Our target is a putative pre-16S rRNA nuclease from Coprothermobacter. The site we are looking at spans strands and a loop that present aromatic side chains, and a neighbouring helical surface where hydrophobic residues lie among charged ones.

Here is the target's sequence: MIVAVDFGLKRIGMARSDDSETWAFPHKTLEGNDLETKLIIELKKIGPRVVVLGLPRNMDGTEGEMAVAVRALGQRLEDVGFTVDFWDERLTSRLVSRQDPRSLKKAIKDKGKVDLMSAVLILQEYINARRRTNEPQ

We start from this three-helix minibinder of 72 residues: QSPKEEFEEGLDQLEELLEENDVDEDNAMLVAKLYLNLGKIYKQLGDDEEYLEKGREFFEEGIEIIEEAIAQ

A model of the two together, with the target as the first chain:
Amino acid sequence: MIVAVDFGLKRIGMARSDDSETWAFPHKTLEGNDLETKLIIELKKIGPRVVVLGLPRNMDGTEGEMAVAVRALGQRLEDVGFTVDFWDERLTSRLVSRQDPRSLKKAIKDKGKVDLMSAVLILQEYINARRRTNEPQ
Amino acid sequence: QSPKEEFEEGLDQLEELLEENDVDEDNAMLVAKLYLNLGKIYKQLGDDEEYLEKGREFFEEGIEIIEEAIAQ
């Protein structure tokens, strides 16, 4: 089983793979105080083979303070005994240019759901990239 | 919980996650990609006309979001 984490200062989105490690599904959004402790508790309950951390980068390829925090989290998870890998979030699809606001102007009501969706996409793209490496197209 | 039950629960959770959310400018491609993933899942399950129809509908939803984003 693979678990992906979209780390944030206020919330953490978590996704988990199916047993075959083929498809990514939502797991949980963590909120409140002591997010790292809550994350470690959840990861121990799941017992994943690999924890994938989404690594946020600026569009120019530079890393900011959030990327430093994610790398530090990765080290602490390794110290506890997890296997950690990183996924560059620039590899997820994003809109490159602005759209007509009226055509795309919809609101997501729950910010925790956005974090959860992000974690699912990180995990699915990580899985897809590994399959592409092992099974040339 | 069995691997089959865990898969079915995960699939239900992914569908619920997407059905409850509107698309905004910042998240359009994220949402579209997840709809395309649902379509791929149902295509792979594929033996039942109901599954094939659900897969087609999820693909169409994802494509519609992408087309709307590109129509600028």
């Amino acid at each position: 089983m693979i678990v992906a984490v979209d780390f944030g200062l206020k919330r953490i989105g978590m996704a988990r793979s199916d047993d075959s490690e083929t498809w990514a599904f939502p797991h949980k959004t963590l909120e409140g105080n002591d997010l790292e402790t809550k994350l470690i508790i959840e990861l121990k309950k799941i017992g994943p083979r690999v924890v994938v951390l989404g690594l946020p980068r600026n569009m120019d390829g530079t890393e900011g303070e959030m990327a430093v925090a994610v790398r530090a989290l990765g080290q602490r998870l390794e110290d506890v005994g997890f296997t950690v890998d990183f996924w560059d979030e620039r590899l997820t699809s994003r809109l490159v240019s602005r759209q007509d606001p009226r055509s795309l102007k919809k609101a997501i009501k729950d910010k925790g759901k956005v974090d959860l969706m992000s974690a699912v996409l990180i995990l699915q793209e990580y899985i897809n990239a590994r399959r592409r490496t092992n099974e040339p197209q | 919980q069995s691997p089959k039950e865990e898969f079915e629960e995960g699939l239900d959770q992914l569908e619920e996650l997407l059905e409850e959310n509107d698309v905004d400018e910042d998240n359009a491609m994220l949402v579209a990609k997840l709809y395309l993933n649902l379509g791929k899942i149902y295509k792979q399950l594929g033996d039942d006309e109901e599954y094939l129809e659900k897969g087609r509908e999820f693909f169409e939803e994802g494509i519609e979001i992408i087309e709307e984003a590109i129509a600028q």

The binder's first helix lies across the target's Phe25 and Pro26, while its second reaches from the target's Met117 and Leu121 to Trp23. Every structure and outcome here comes from prediction, and nothing is measured in a lab. Each variant is made from the best design so far, the incumbent, and compared with it.

We begin with D26Y, in the loop between those two helices, where Asp26 has no stable contact with the target. In silico, the variant ties with the starting design, which stays. The tyrosine finds no lasting partner either, so its ring seems to add nothing here.

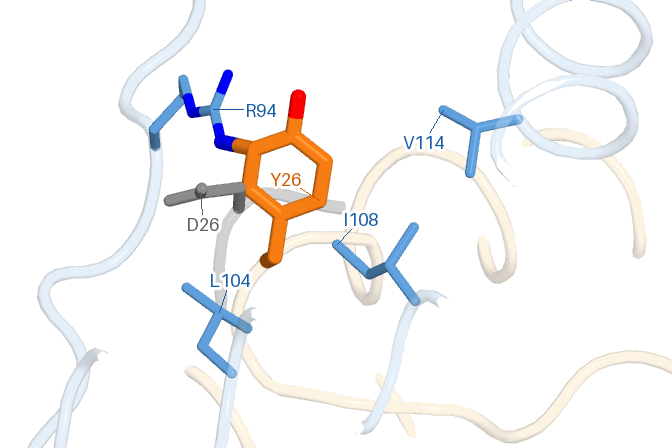
D26Y is shown with the old side chain in gray, the new one in orange, and the target's Arg94, Leu104, Ile108 and Val114 in blue. The close-ups each come from a single predicted structure, whose polar contacts are dashed; the text goes by what most predictions agree on, which may be fewer bonds.

Now take L30M. Leu30, on the second helix, rests against the target's Met117, Ser118 and Leu121. The result is a draw, and leucine stays. Methionine touches the same residues, which suggests that a flexible hydrophobic chain of similar size can do the same job.

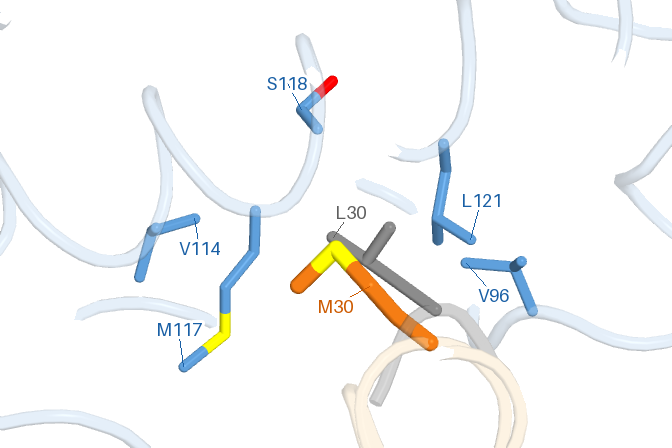
L30M is seen beside the target's Met117, Ser118 and Leu121.

Q13E+D24T alters Gln13, which meets the target's Pro26 from the first helix, and the loop residue Asp24, which lies against the target's Lys106. This variant underperforms in silico. Glu13 keeps its contact and adds a salt bridge to the target's Arg16, and the binder's Asn21 reaches the target's Met117, but Thr24 lets go of the lysine. Losing an acid beside that positive charge may outweigh the gains, though we cannot separate the replacements.

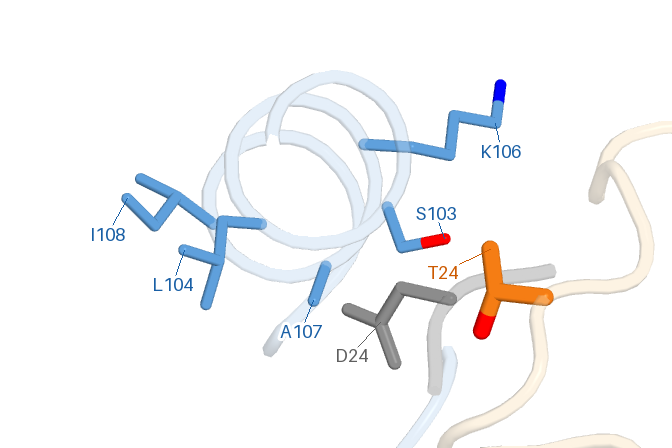
D24T appears near the target's Ser103, Lys106 and Ala107.

In K33E+E68R, two charges are reversed. Lys33, on the second helix, hydrogen-bonds to the target's Ser93, touches Leu121 and forms a salt bridge with Glu125; Glu68, on the third, has no regular partner. The variant comes out level and is set aside. Glu33 retains only Leu121 and sits near the like-charged Glu125, while Arg68 stays off the interface. The contacts do not explain why this costs so little.

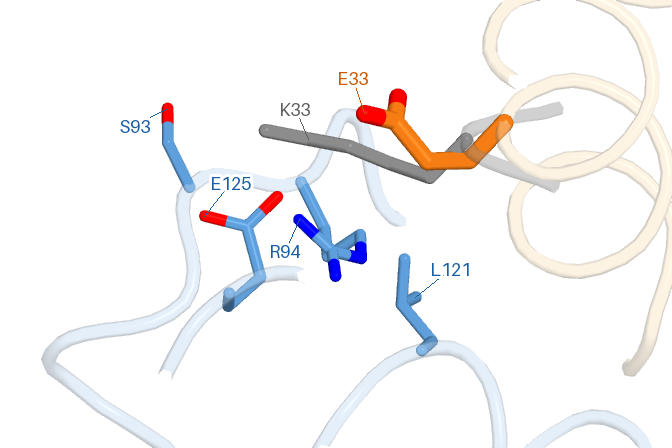
K33E is drawn with the target's Ser93, Leu121 and Glu125.

Consider E6Q+V31S. Glu6, on the first helix, grazes the target's Met1, and Val31, on the second, leans on the target's Met117. The pair outperforms the incumbent in silico and is carried forward. Gln6 only brushes the target's Met1, Arg16 and Asp19, and Ser31 hardly reaches Met117. Elsewhere, the binder's Asn21 settles against that methionine, and its Glu20 trades a salt bridge with the target's Lys113 for a backbone hydrogen bond. The gain may come from a small shift in how the binder sits.

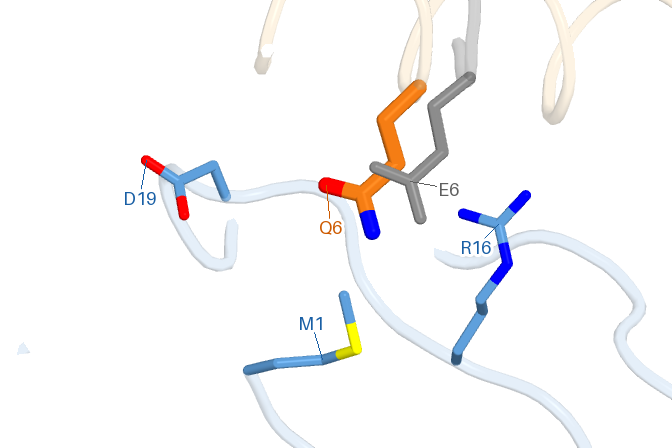
E6Q is shown near the target's Met1, Arg16 and Asp19.

G10N+L11F enlarges neighbours on the first helix. Gly10 skims the target's Arg16, Phe25 and Pro26, and Leu11 touches that same phenylalanine. In silico, it underperforms badly, and the binder can no longer be placed reliably. The helix may pass too close to the target to accept more bulk, but either replacement could be responsible.

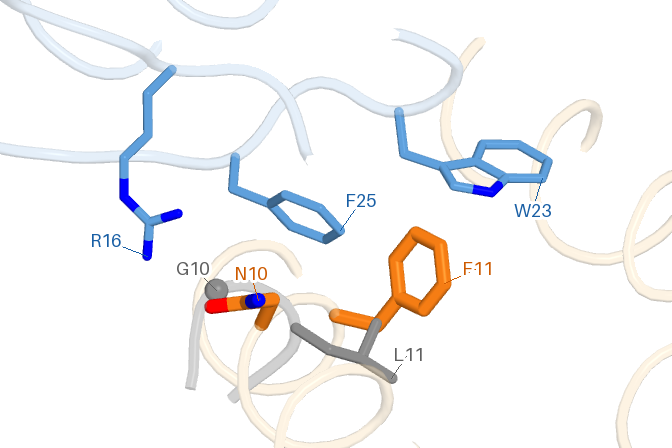
G10N+L11F is shown with the target's Arg16, Trp23 and Phe25.

Back in the loop, we have N21T+E25D. Asn21 contacts the target's Met117, while Glu25 has no consistent partner. This one outperforms in silico and becomes the incumbent. Thr21 preserves the methionine contact, and Asp25 forms a salt bridge with the target's Arg98. The shorter acid may position its charge better, although the threonine could also contribute.

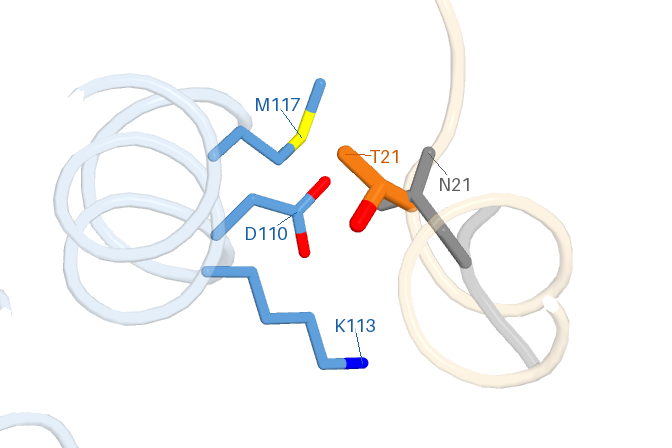
N21T is seen with the target's Asp110, Lys113 and Met117.

What about F7L? On the first helix, Phe7 lies against the target's Asp18, Trp23 and Phe25. The variant matches the incumbent and is not kept. Leucine reaches the same partners, and the binder's Gln6 gains contact with the target's Asp18 and hydrogen bonds to Asp19. But the binder's Pro3 and Leu14 lose the target's Asp19 and Phe25, respectively, so gains and losses may cancel.

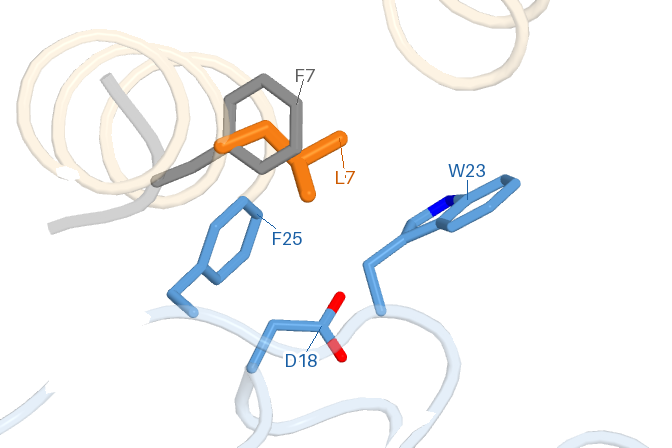
F7L appears beside the target's Asp18, Trp23 and Phe25.

Q6E+G10W changes two light contacts, Gln6 near the target's Met1, Arg16 and Asp19, and Gly10 over the target's Arg16, Phe25 and Pro26. It underperforms in silico by a wide margin, with no dependable arrangement of the complex. Since earlier designs accommodate Glu6, suspicion falls on the tryptophan, which probably has no room.

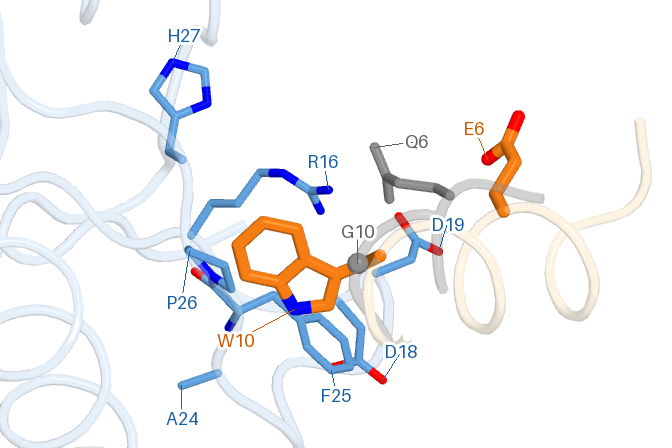
Q6E+G10W is laid onto the earlier design's pose, near the target's Arg16, Asp19, Phe25 and Pro26.

Next comes Q13W+L34Y. Gln13 now hydrogen-bonds to the target's Arg16 as well as touching Pro26, and Leu34, on the second helix, nestles among the target's Met117, Val120 and Leu121. The variant greatly underperforms in silico, and its position on the target is uncertain. Tyrosine may force a ring and a hydroxyl into a snug hydrophobic patch, while tryptophan removes a polar amide; either might do the damage.

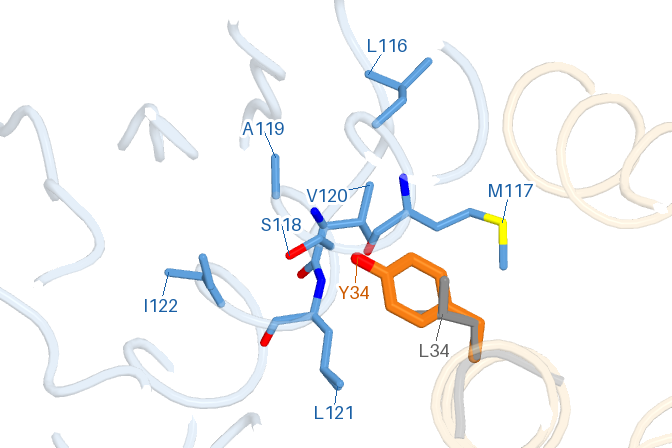
L34Y is overlaid on the earlier design's pose, with the target's Met117, Val120 and Leu121.

We return to D26Y, with Asp26 now faintly touching the target's Leu95, Val96 and Arg98. In silico, the variant outperforms the incumbent, and the tyrosine is kept. Its ring rests on the target's Val114. This same replacement makes no difference in the starting design, so the intervening changes have probably put the loop where a ring can find hydrophobic surface.

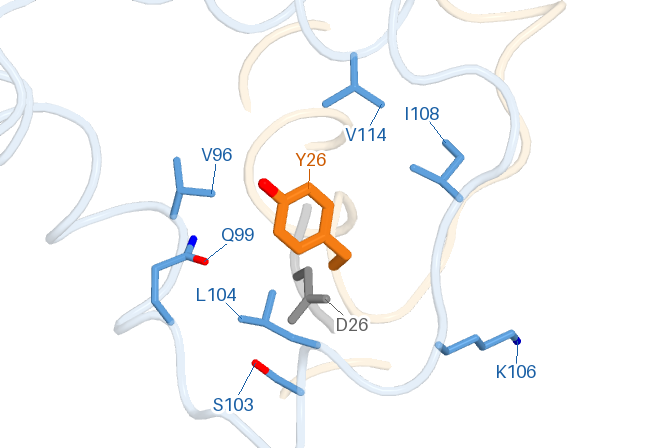
D26Y is drawn among the target's Val96, Leu104, Ile108 and Val114.

L30K puts a lysine where Leu30 meets the target's Met117, Ser118 and Leu121. It underperforms severely in silico, leaving no trustworthy placement. Recall that methionine is tolerated here: the likely trouble is burying a charge in largely nonpolar surroundings.

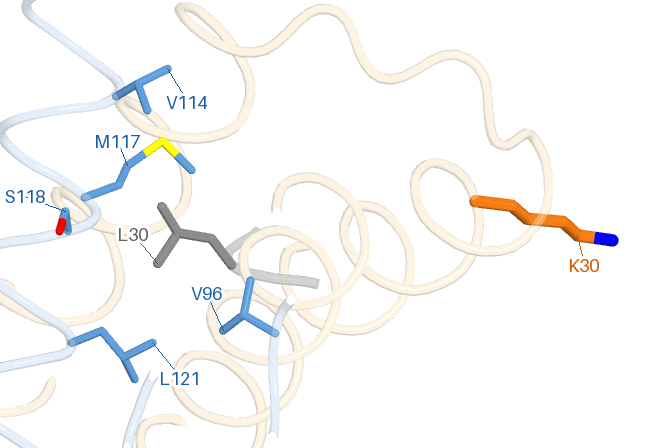
L30K is superimposed on the earlier design's pose, beside the target's Met117, Ser118 and Leu121.

With D24V, we replace the loop aspartate that touches the target's Lys106. The incumbent outperforms this variant in silico by a long way. Valine, like threonine before it, makes no lasting contact. Both lack the negative charge and branch close to the backbone, so they may remove an attraction to the lysine, distort the loop, or both.

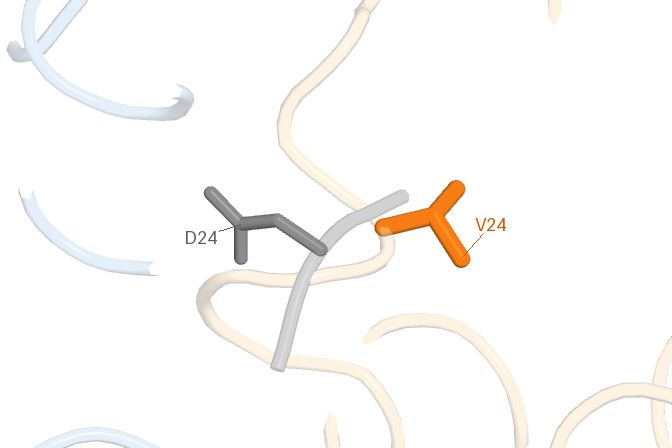
D24V is shown with the old binder laid onto the new pose and no target residue close enough to draw.

Further along the second helix is I41N, where Ile41 sits against the target's Trp23 and Phe25. This variant underperforms heavily in silico. Asn41 keeps only the tryptophan. The binder's Thr21 picks up the target's Asp110, but its Pro3, Phe7 and Leu14 lose the target's Asp19, Asp18 and Phe25, respectively. A polar amide appears to be a poor partner for these rings, with effects that spread to the first helix.

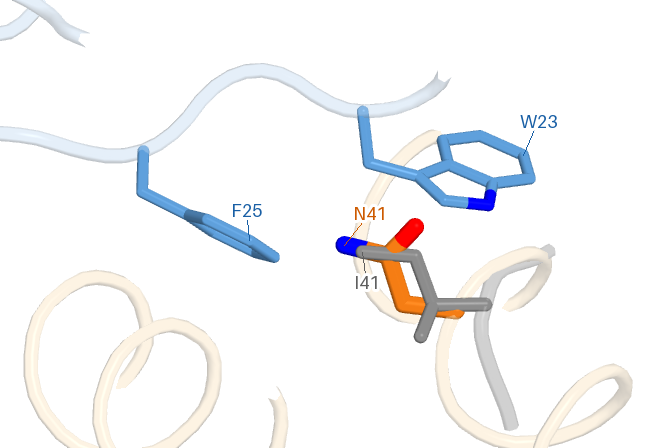
I41N is seen with the target's Trp23 and Phe25.

F7L+I41N combines replacements at Phe7, currently touching the target's Asp18 and Phe25, and Ile41, against the target's Trp23 and Phe25. It underperforms in silico, though less sharply than I41N alone. Asn41 again misses Phe25, and the binder's Pro3, Leu14 and Lys40 lose contacts. Meanwhile, Leu7 adds the target's Trp23, and the binder's Gln6 and Asp22 reach the target's Asp18 and Asp110, which may soften the loss.

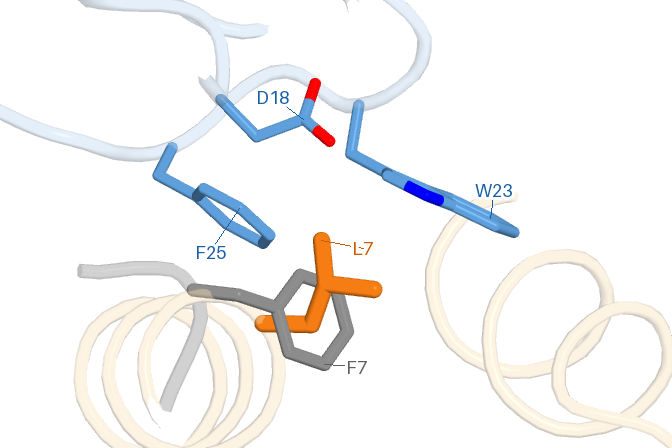
F7L, from F7L+I41N, appears with the target's Asp18, Trp23 and Phe25.

In F7L+A69I, that same Phe7, on the target's Asp18 and Phe25, changes along with Ala69, which lies off the interface on the third helix. The combination outperforms in silico and takes over as incumbent. Leu7 adds the target's Trp23, and the binder's Gln6 engages the target's Asp18 and hydrogen-bonds to Asp19, although the binder's Pro3, Leu11 and Leu14 give up contacts. Ile69 finds no target partner. Since F7L alone makes similar changes in an earlier design without benefit, the contacts leave the gain unexplained.

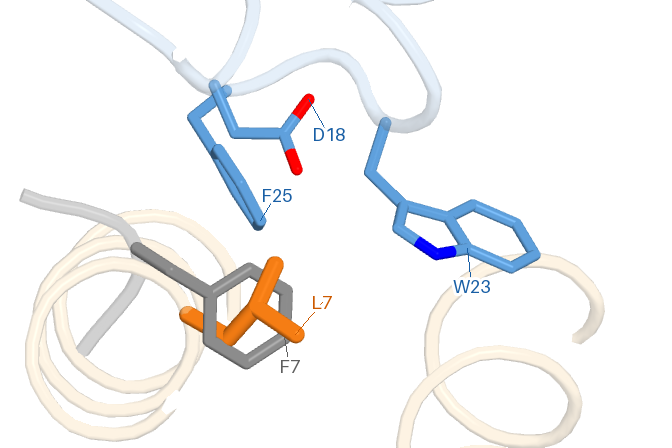
F7L, from F7L+A69I, is drawn beside the target's Asp18, Trp23 and Phe25.

L30M+I41N involves both Leu30, on the target's Met117, Ser118 and Leu121, and Ile41, on the target's Trp23 and Phe25. In silico, it underperforms by a large margin. Met30 extends to the target's Val114 and the binder's Leu11 regains Phe25, but Asn41 loses that ring. Given the single replacements, asparagine is the likelier cause.

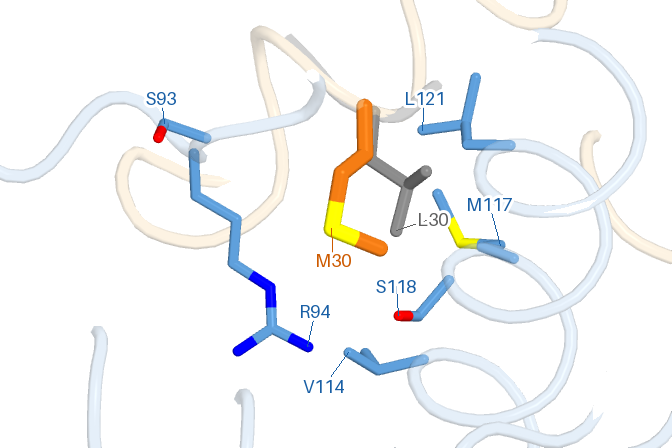
L30M is shown among the target's Val114, Met117, Ser118 and Leu121.

Now consider L30T+K40I. Leu30 has those same partners, and Lys40, also on the second helix, lies along the target's Trp23. The variant strongly underperforms in silico. Thr30 loses the target's Ser118; Ile40 still touches the tryptophan, but the binder's Gln44 no longer hydrogen-bonds to it. The binder's Leu11 recovers the target's Phe25. Threonine may be too short and polar, though neither replacement is tested alone.

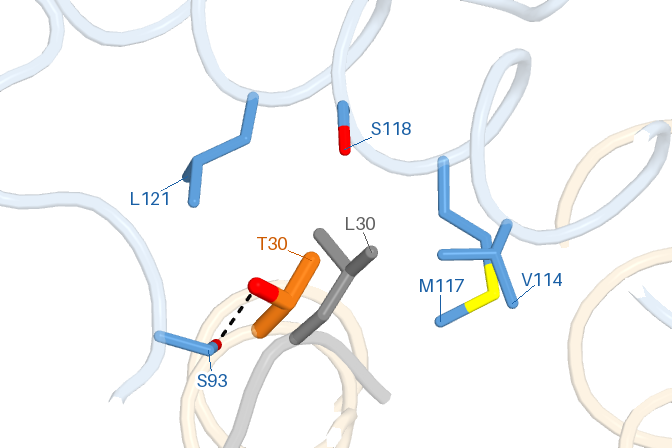
L30T is seen near the target's Met117, Ser118 and Leu121.

Q44E puts an acid in place of Gln44, which touches and hydrogen-bonds to the target's Trp23 from the second helix. The two designs perform about equally in silico, so the incumbent stays. Glu44 remains against the ring without the hydrogen bond. The binder's Glu20 also loses its bond to the target's Lys113, while its Leu11 regains the target's Phe25. Neither bond appears essential.

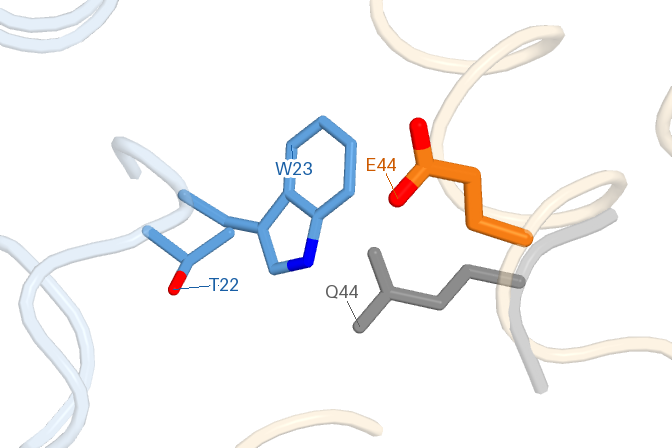
Q44E appears beside the target's Thr22 and Trp23.

The best design overall therefore carries E6Q+F7L+N21T+E25D+D26Y+V31S+A69I. It far outperforms the starting design in silico, and its interface is predicted with confidence.

Here is its sequence: QSPKEQLEEGLDQLEELLEETDVDDYNAMLSAKLYLNLGKIYKQLGDDEEYLEKGREFFEEGIEIIEEIIAQ

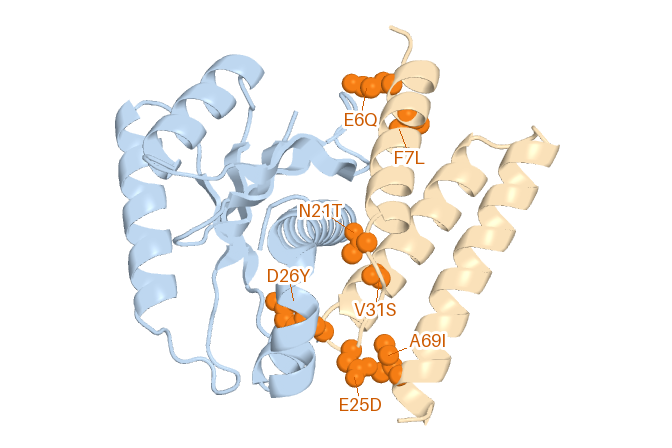
The whole final complex shows the target in pale blue, the binder in pale orange, and side chains that differ from the start as orange spheres.

So what does this target want? The predictions favor hydrophobic side chains at the centre: the binder's Leu17, Leu30 and Leu34 around the target's Met117, Ile41 on the target's Trp23 and Phe25, and leucine or phenylalanine at position 7. In the binder's loop, they favor keeping Asp24, with Thr21 and Asp25 as a pair and, in that setting, Tyr26, which ends up against the target's Arg94, Ala107 and Val114. At the edge, the binder's Gln6 offers hydrogen bonds to the target's Asp19, while positions 33 and 44 are more forgiving. The predictions argue against a charge at binder position 30, a polar side chain at 41 and a branched, uncharged one at 24, and, on evidence from paired replacements only, against added bulk at 10 and 34.